# Reading a nanobody interface with a RelE/ParE family toxin

The target was a RelE/ParE family toxin from a type II toxin-antitoxin system in Myxococcota. Its binding site ran along a helical surface of mixed acidic, polar and hydrophobic residues, and extended to a neighboring strand, nearby loops and the N-terminus.

Target sequence: MKRARIRLTVDAARQARDAAAWWIENRPAAPSLFREELAALLNLLRTAPEVGAPHAHRRIKGVRRAPLPTSRYLVYYMYDPSAGEVLVLAVWSALRGRPPRLSLK

Starting nanobody sequence: QLQLVESGGGLVQAGGSLRLSCTASGSAHTMGWFRQGPGKEREFVASIFVRGGTTYYVDSVKGRFTISRDNAKNTLYLQMNSLKSEDTAVYYCAAVSESNSTDWGHWGKGTRVTVSS

All structures and binding outcomes here were computed, not measured. Residues are numbered sequentially along each chain, without an antibody numbering scheme. Every substitution was in the nanobody, and each mutant was compared with the parent sequence, meaning the best design up to that point.

## CDR3 and CDR1 along the target helix

The first mutant combined D to S at position 103 with W to L at position 104, and was strongly disfavored by the calculation. In the nanobody's third binding loop, CDR3, D103 had formed a salt bridge with target R3, while W104 had grazed target R3, N43, L44 and T47. The mutant could not be placed reliably on the toxin. It had lost both a charge and a large ring, and this comparison could not separate their effects.

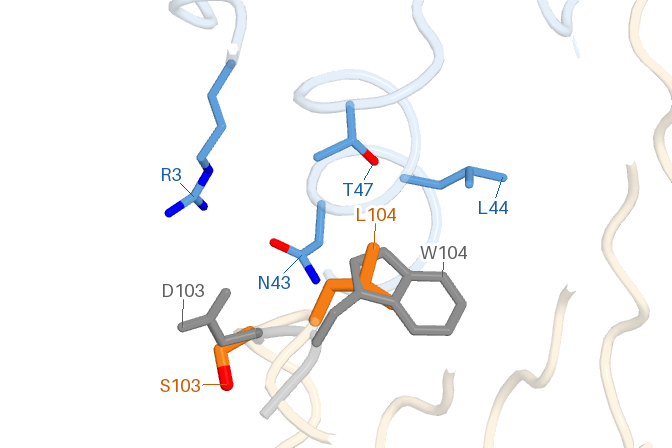
D to S at position 103 and W to L at position 104, with old side chains in gray, new ones in orange, and target R3, N43, L44 and T47 in blue. These views use one predicted model apiece and draw its polar contacts as dashes; the text follows the consensus of the predictions, so the two can differ.

In CDR1, H to R at position 29 with T to Y at position 30 was predicted to be neutral. The arginine did not keep the histidine's faint contact with target E36. The tyrosine packed against target A40, which the threonine had only brushed, and hydrogen-bonded to its backbone. Nanobody T54 also gained a hydrogen bond to target E37. These extra contacts brought no net benefit, and the parent sequence was retained.

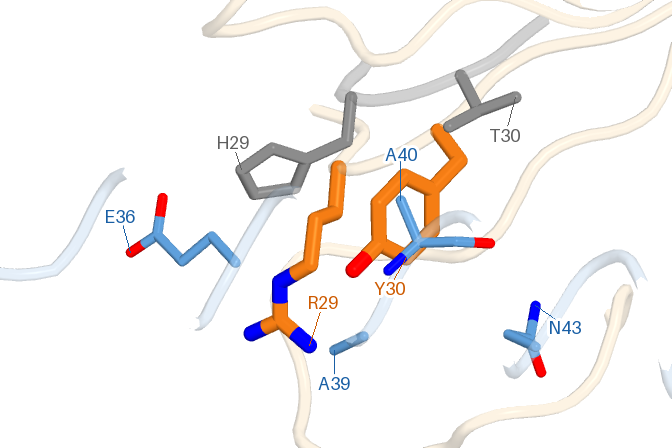
H to R at position 29 and T to Y at position 30, beside target E36, A39, A40 and N43.

On its own, W to L at position 104 was predicted to weaken binding greatly. No dependable binding mode emerged even with nanobody D103 intact, so losing the tryptophan was enough to account for the first mutant's result. Its light contacts had given little sign of such importance.

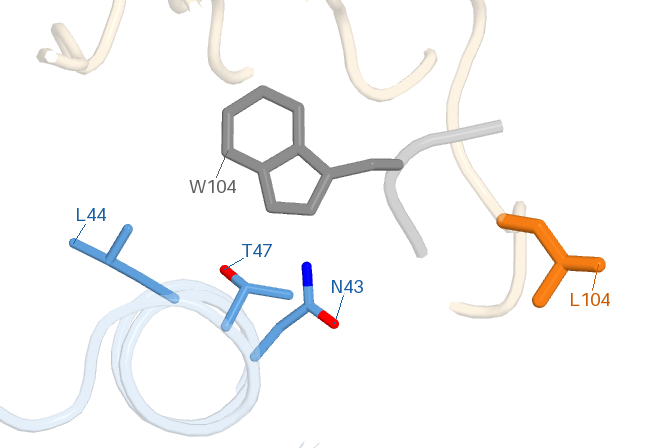
W to L at position 104, laid onto the earlier design's pose near target N43, L44 and T47.

With W to M at position 104, the modelled interface deteriorated sharply. Methionine is hydrophobic and flexible, yet it too left the nanobody's placement uncertain. Hydrophobicity alone seemed insufficient, perhaps because the broad indole ring helped to shape CDR3.

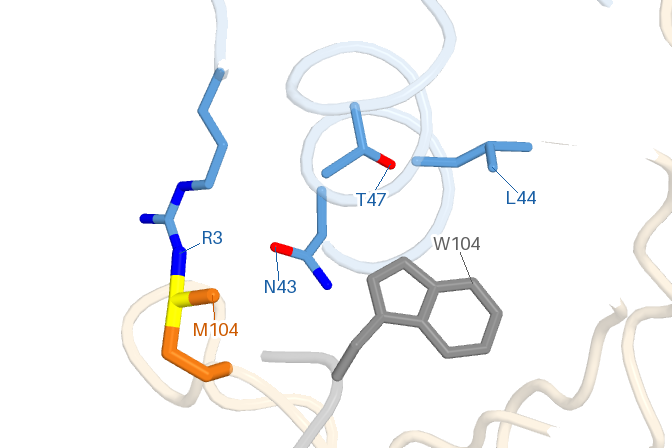
W to M at position 104, near target R3, N43, L44 and T47.

Changing T to P at position 102 made little difference to predicted binding. Proline kept the backbone hydrogen bond to target N43 and added packing against that residue. The loop apparently tolerated a more rigid backbone here, but the substitution was not carried forward.

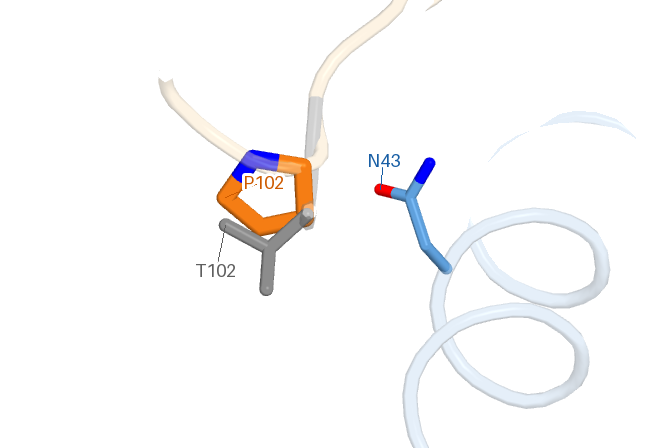
T to P at position 102, beside target N43.

V to T at position 96 together with T to S at position 102 was favored by the calculation, and both entered the parent sequence. Nanobody position 96 stayed in marginal contact with target N43. Position 102 lost its backbone hydrogen bond to that residue and only skimmed target A39, N43 and R46. Small hydroxyl side chains may suit this polar patch, but the contacts did not explain the gain or show which substitution supplied it.

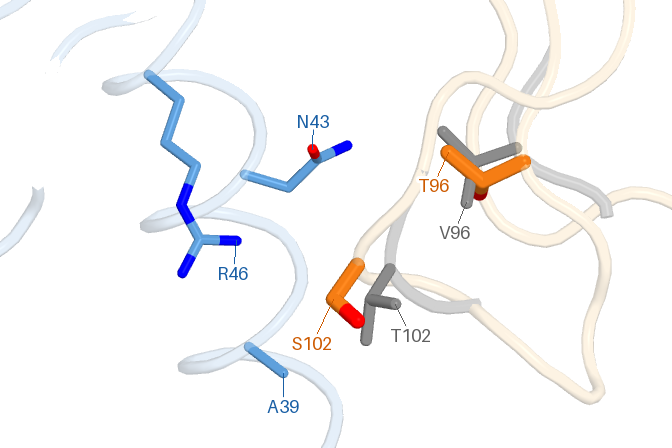
V to T at position 96 and T to S at position 102, near target A39, N43 and R46.

## The CDR2 region between helix and strand

T to D at position 54 plus Y to D at position 56 was expected to hurt binding severely. Nanobody T54 had rested on target P69, while Y56 had packed against target L41 and L44 and hydrogen-bonded to the backbone of target P67. The mutant had no reliable bound arrangement, plausibly because charged carboxylates are costly to bury against leucine and proline.

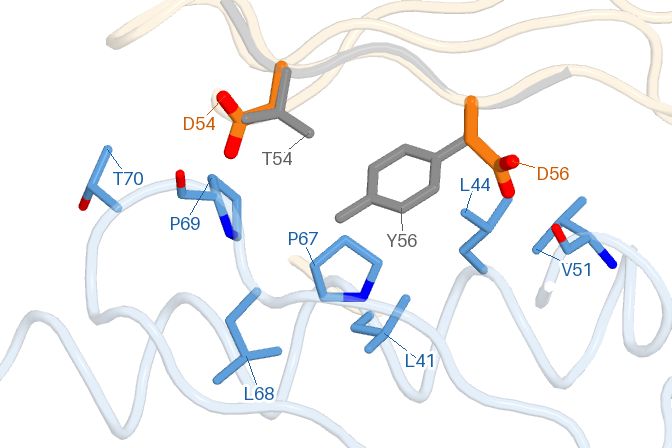
T to D at position 54 and Y to D at position 56, laid onto the earlier design's pose near target L41, L44, P67 and P69.

Pairing S to R at position 47 with Y to I at position 56 was predicted to be highly deleterious. The small serine had just reached target L44, where a long, charged arginine might not fit. Isoleucine, although hydrophobic, could not supply the tyrosine's hydrogen bond to target P67. Either change could have been why no convincing complex emerged.

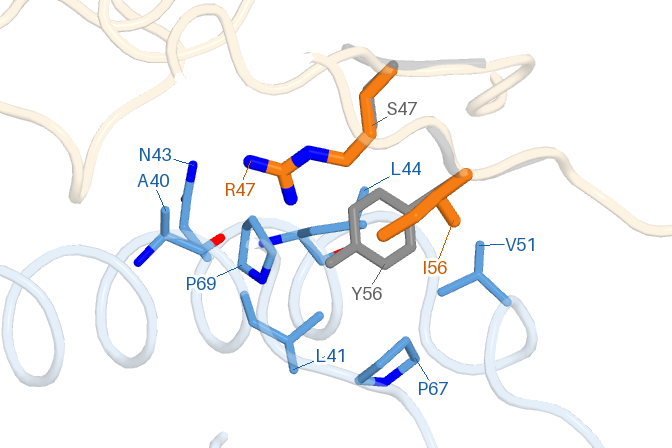
S to R at position 47 and Y to I at position 56, laid onto the earlier design's pose near target L41, L44, V51 and P67.

The calculation disfavored F to Q at position 49. The phenylalanine had packed against target A40 and P69, whereas the glutamine mutant could not be positioned with confidence. A polar amide was probably a poor replacement for a ring between these nonpolar residues.

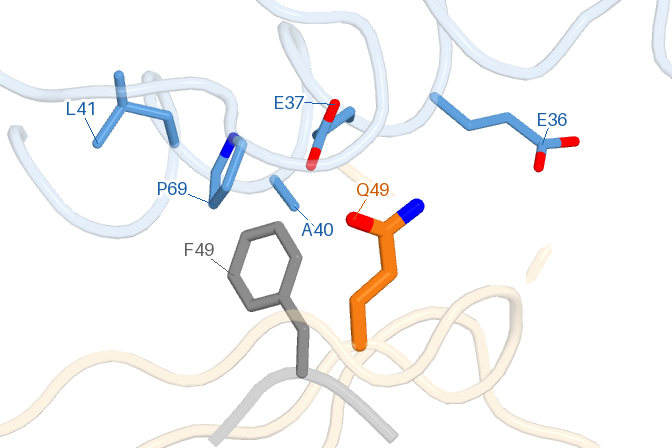
F to Q at position 49, among target E36, E37, A40, L41 and P69.

F to Y at position 49, combined with S to D at position 102, was predicted to weaken binding substantially. The bound geometry became uncertain, leaving no new contacts to interpret. Tyrosine may have pushed a hydroxyl into the nonpolar patch at target A40 and P69, or aspartate may have disturbed CDR3 near target A39, N43 and R46.

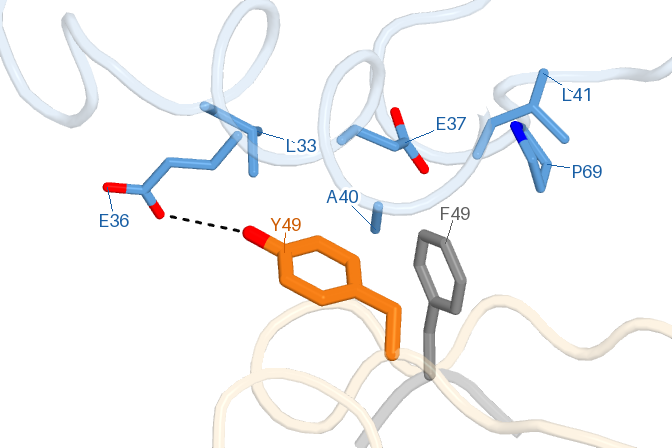
F to Y at position 49, among target L33, E36, E37, A40, L41 and P69.

## CDR3 at both ends of the helical site

Substituting W to T at position 104 was heavily disfavored in the calculation. In the current parent sequence, the tryptophan hydrogen-bonded to target T47. Threonine can also form hydrogen bonds but has far less reach, and this mutant had no trustworthy placement. As with leucine and methionine, the missing feature may have been the indole's size and shape.

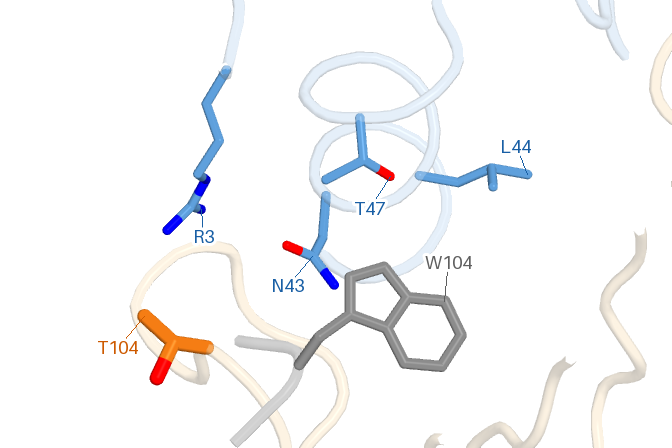
W to T at position 104, laid onto the earlier design's pose near target R3, N43, L44 and T47.

With E to Y at position 98, the modelled interface improved greatly, and the substitution joined the parent sequence. The glutamate had made no persistent target contact. The tyrosine lightly touched target E36, and nanobody H29 now packed against that same residue. Removing a negative charge near an acidic surface may have mattered as much as adding the ring.

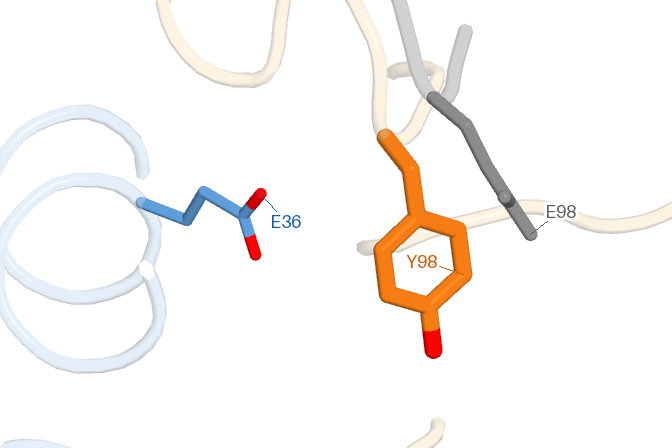
E to Y at position 98, beside target E36.

## The loops around the helix and target P69

F to P at position 49 was expected to hurt binding considerably. The phenylalanine's packing against target A40, L41 and P69 dwindled to a slight touch on P69, and the nanobody shifted. Its H29 and S101 lost contacts with target E36, and its R51 no longer packed against target L33. Nanobody T54 gained packing on target P67 and a backbone hydrogen bond with target P69, but nanobody D59 approached the like-charged target E50. Together with the glutamine result, this suggested that the aromatic ring helped hold the binder in place.

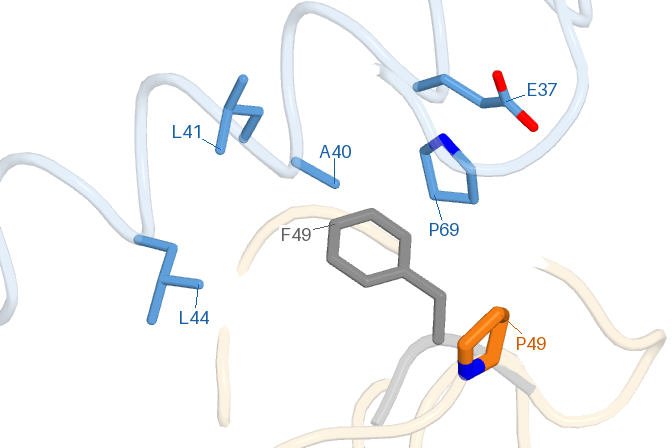
F to P at position 49, among target E37, A40, L41, L44 and P69.

R to P at position 51 was predicted to strengthen binding greatly and was carried forward. The arginine had packed against target L33, while proline only brushed target L33 and E36. Around it, nanobody H29 gained a hydrogen bond to the backbone of target E36 and packing against target A40. Nanobody F49 traded target L41 and P69 for L33, and nanobody E41 lost a hydrogen bond to the backbone of target K2. The benefit may have been indirect, with proline favoring a CDR2 shape that seated other residues better on the helix.

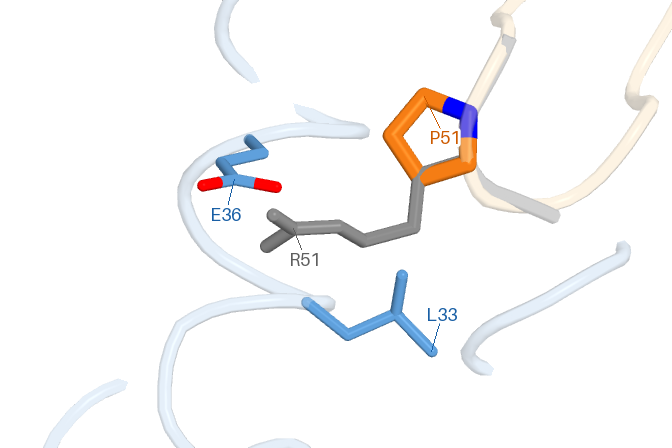
R to P at position 51, with the old binder laid onto the new pose near target L33 and E36.

The mutant carrying S to T at position 101 and W to H at position 104 was strongly disfavored by the calculation. The serine had made glancing contacts with target A39 and N43, and the tryptophan with target N43 and T47. No reliable complex was obtained. Histidine's smaller ring may have been inadequate, in line with the other replacements at position 104, though the threonine could also have contributed.

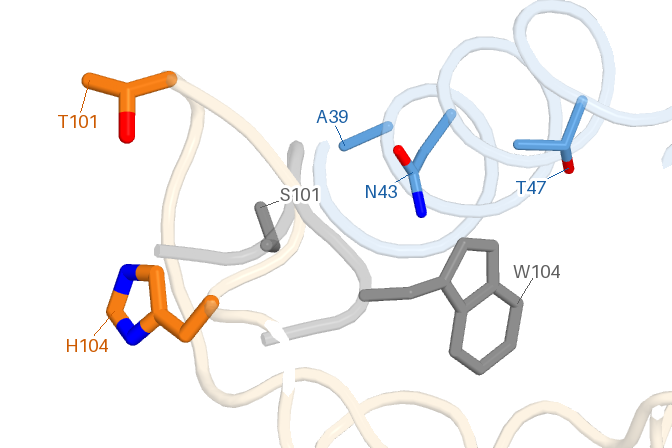
S to T at position 101 and W to H at position 104, laid onto the earlier design's pose near target A39, N43 and T47.

After T to Q at position 54, the modelled interface deteriorated markedly. Glutamine still packed against target P69 but lost the threonine's hydrogen bonds to target E37 and T70. Its longer side chain probably could not put a polar group where the short hydroxyl had been.

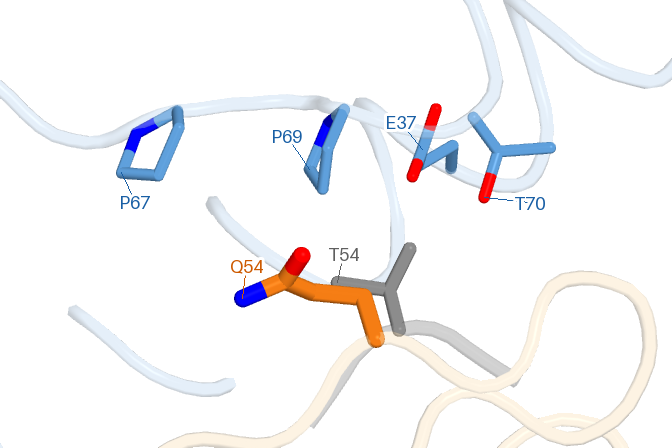
T to Q at position 54, near target E37, P67, P69 and T70.

S to I at position 47 with T to V at position 54 was predicted to be strongly deleterious. Isoleucine packed more fully against target L44 than serine had. Valine, shaped like threonine but without its hydroxyl, stayed on target P69 and lost the bonds to target E37 and T70. Nanobody F49 regained target P69 and nanobody S102 made a backbone hydrogen bond to target N43, while nanobody H29 lost its hold on target E36 and A40. The glutamine result made the missing hydroxyl a likely cause, although the isoleucine was never tested alone.

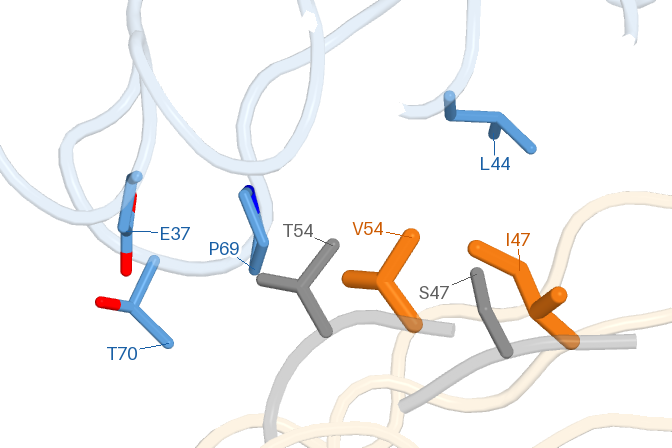
S to I at position 47 and T to V at position 54, near target E37, L44, P69 and T70.

## The whole interface

The best design overall carried V to T at position 96, T to S at position 102, E to Y at position 98 and R to P at position 51. The calculation favored it by a wide margin over the start, and its interface was modelled with confidence.

Final nanobody sequence: QLQLVESGGGLVQAGGSLRLSCTASGSAHTMGWFRQGPGKEREFVASIFVPGGTTYYVDSVKGRFTISRDNAKNTLYLQMNSLKSEDTAVYYCAATSYSNSSDWGHWGKGTRVTVSS

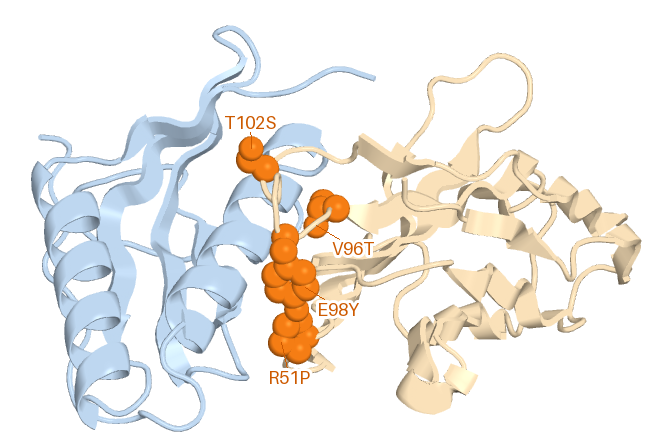
The final complex, with the target in pale blue, the nanobody in pale orange and the side chains that differ from the start as orange spheres.

The predictions favored a binder that covered the toxin's nonpolar surface with aromatic rings. Nanobody F49 lay against target L33, E36, E37 and A40, and nanobody Y56 linked target L41 and L44 to the backbone of target P67. Nanobody F44 covered target L44 and A48, and nanobody F34 and W107 met target M1, although these three were never varied.

Polar contacts surrounded this packing. Nanobody T54 offered a short hydroxyl to target E37 and T70, nanobody H29 bonded to the backbone of target E36, and the backbone of nanobody G52 bonded to target T70. Nanobody D103 and the backbone of S102 engaged target R3. Despite their sparse contacts, the preferred nanobody residues also included proline at position 51, tyrosine over glutamate at position 98, and tryptophan at position 104.

The calculation argued against smaller residues at position 104, giving up the ring at position 49, or replacing the threonine at position 54. Less directly, paired substitutions argued for keeping the tyrosine at position 56. Added packing alone was a poor guide to predicted binding, which seemed to depend as much on loop shape and well-placed hydrogen bonds.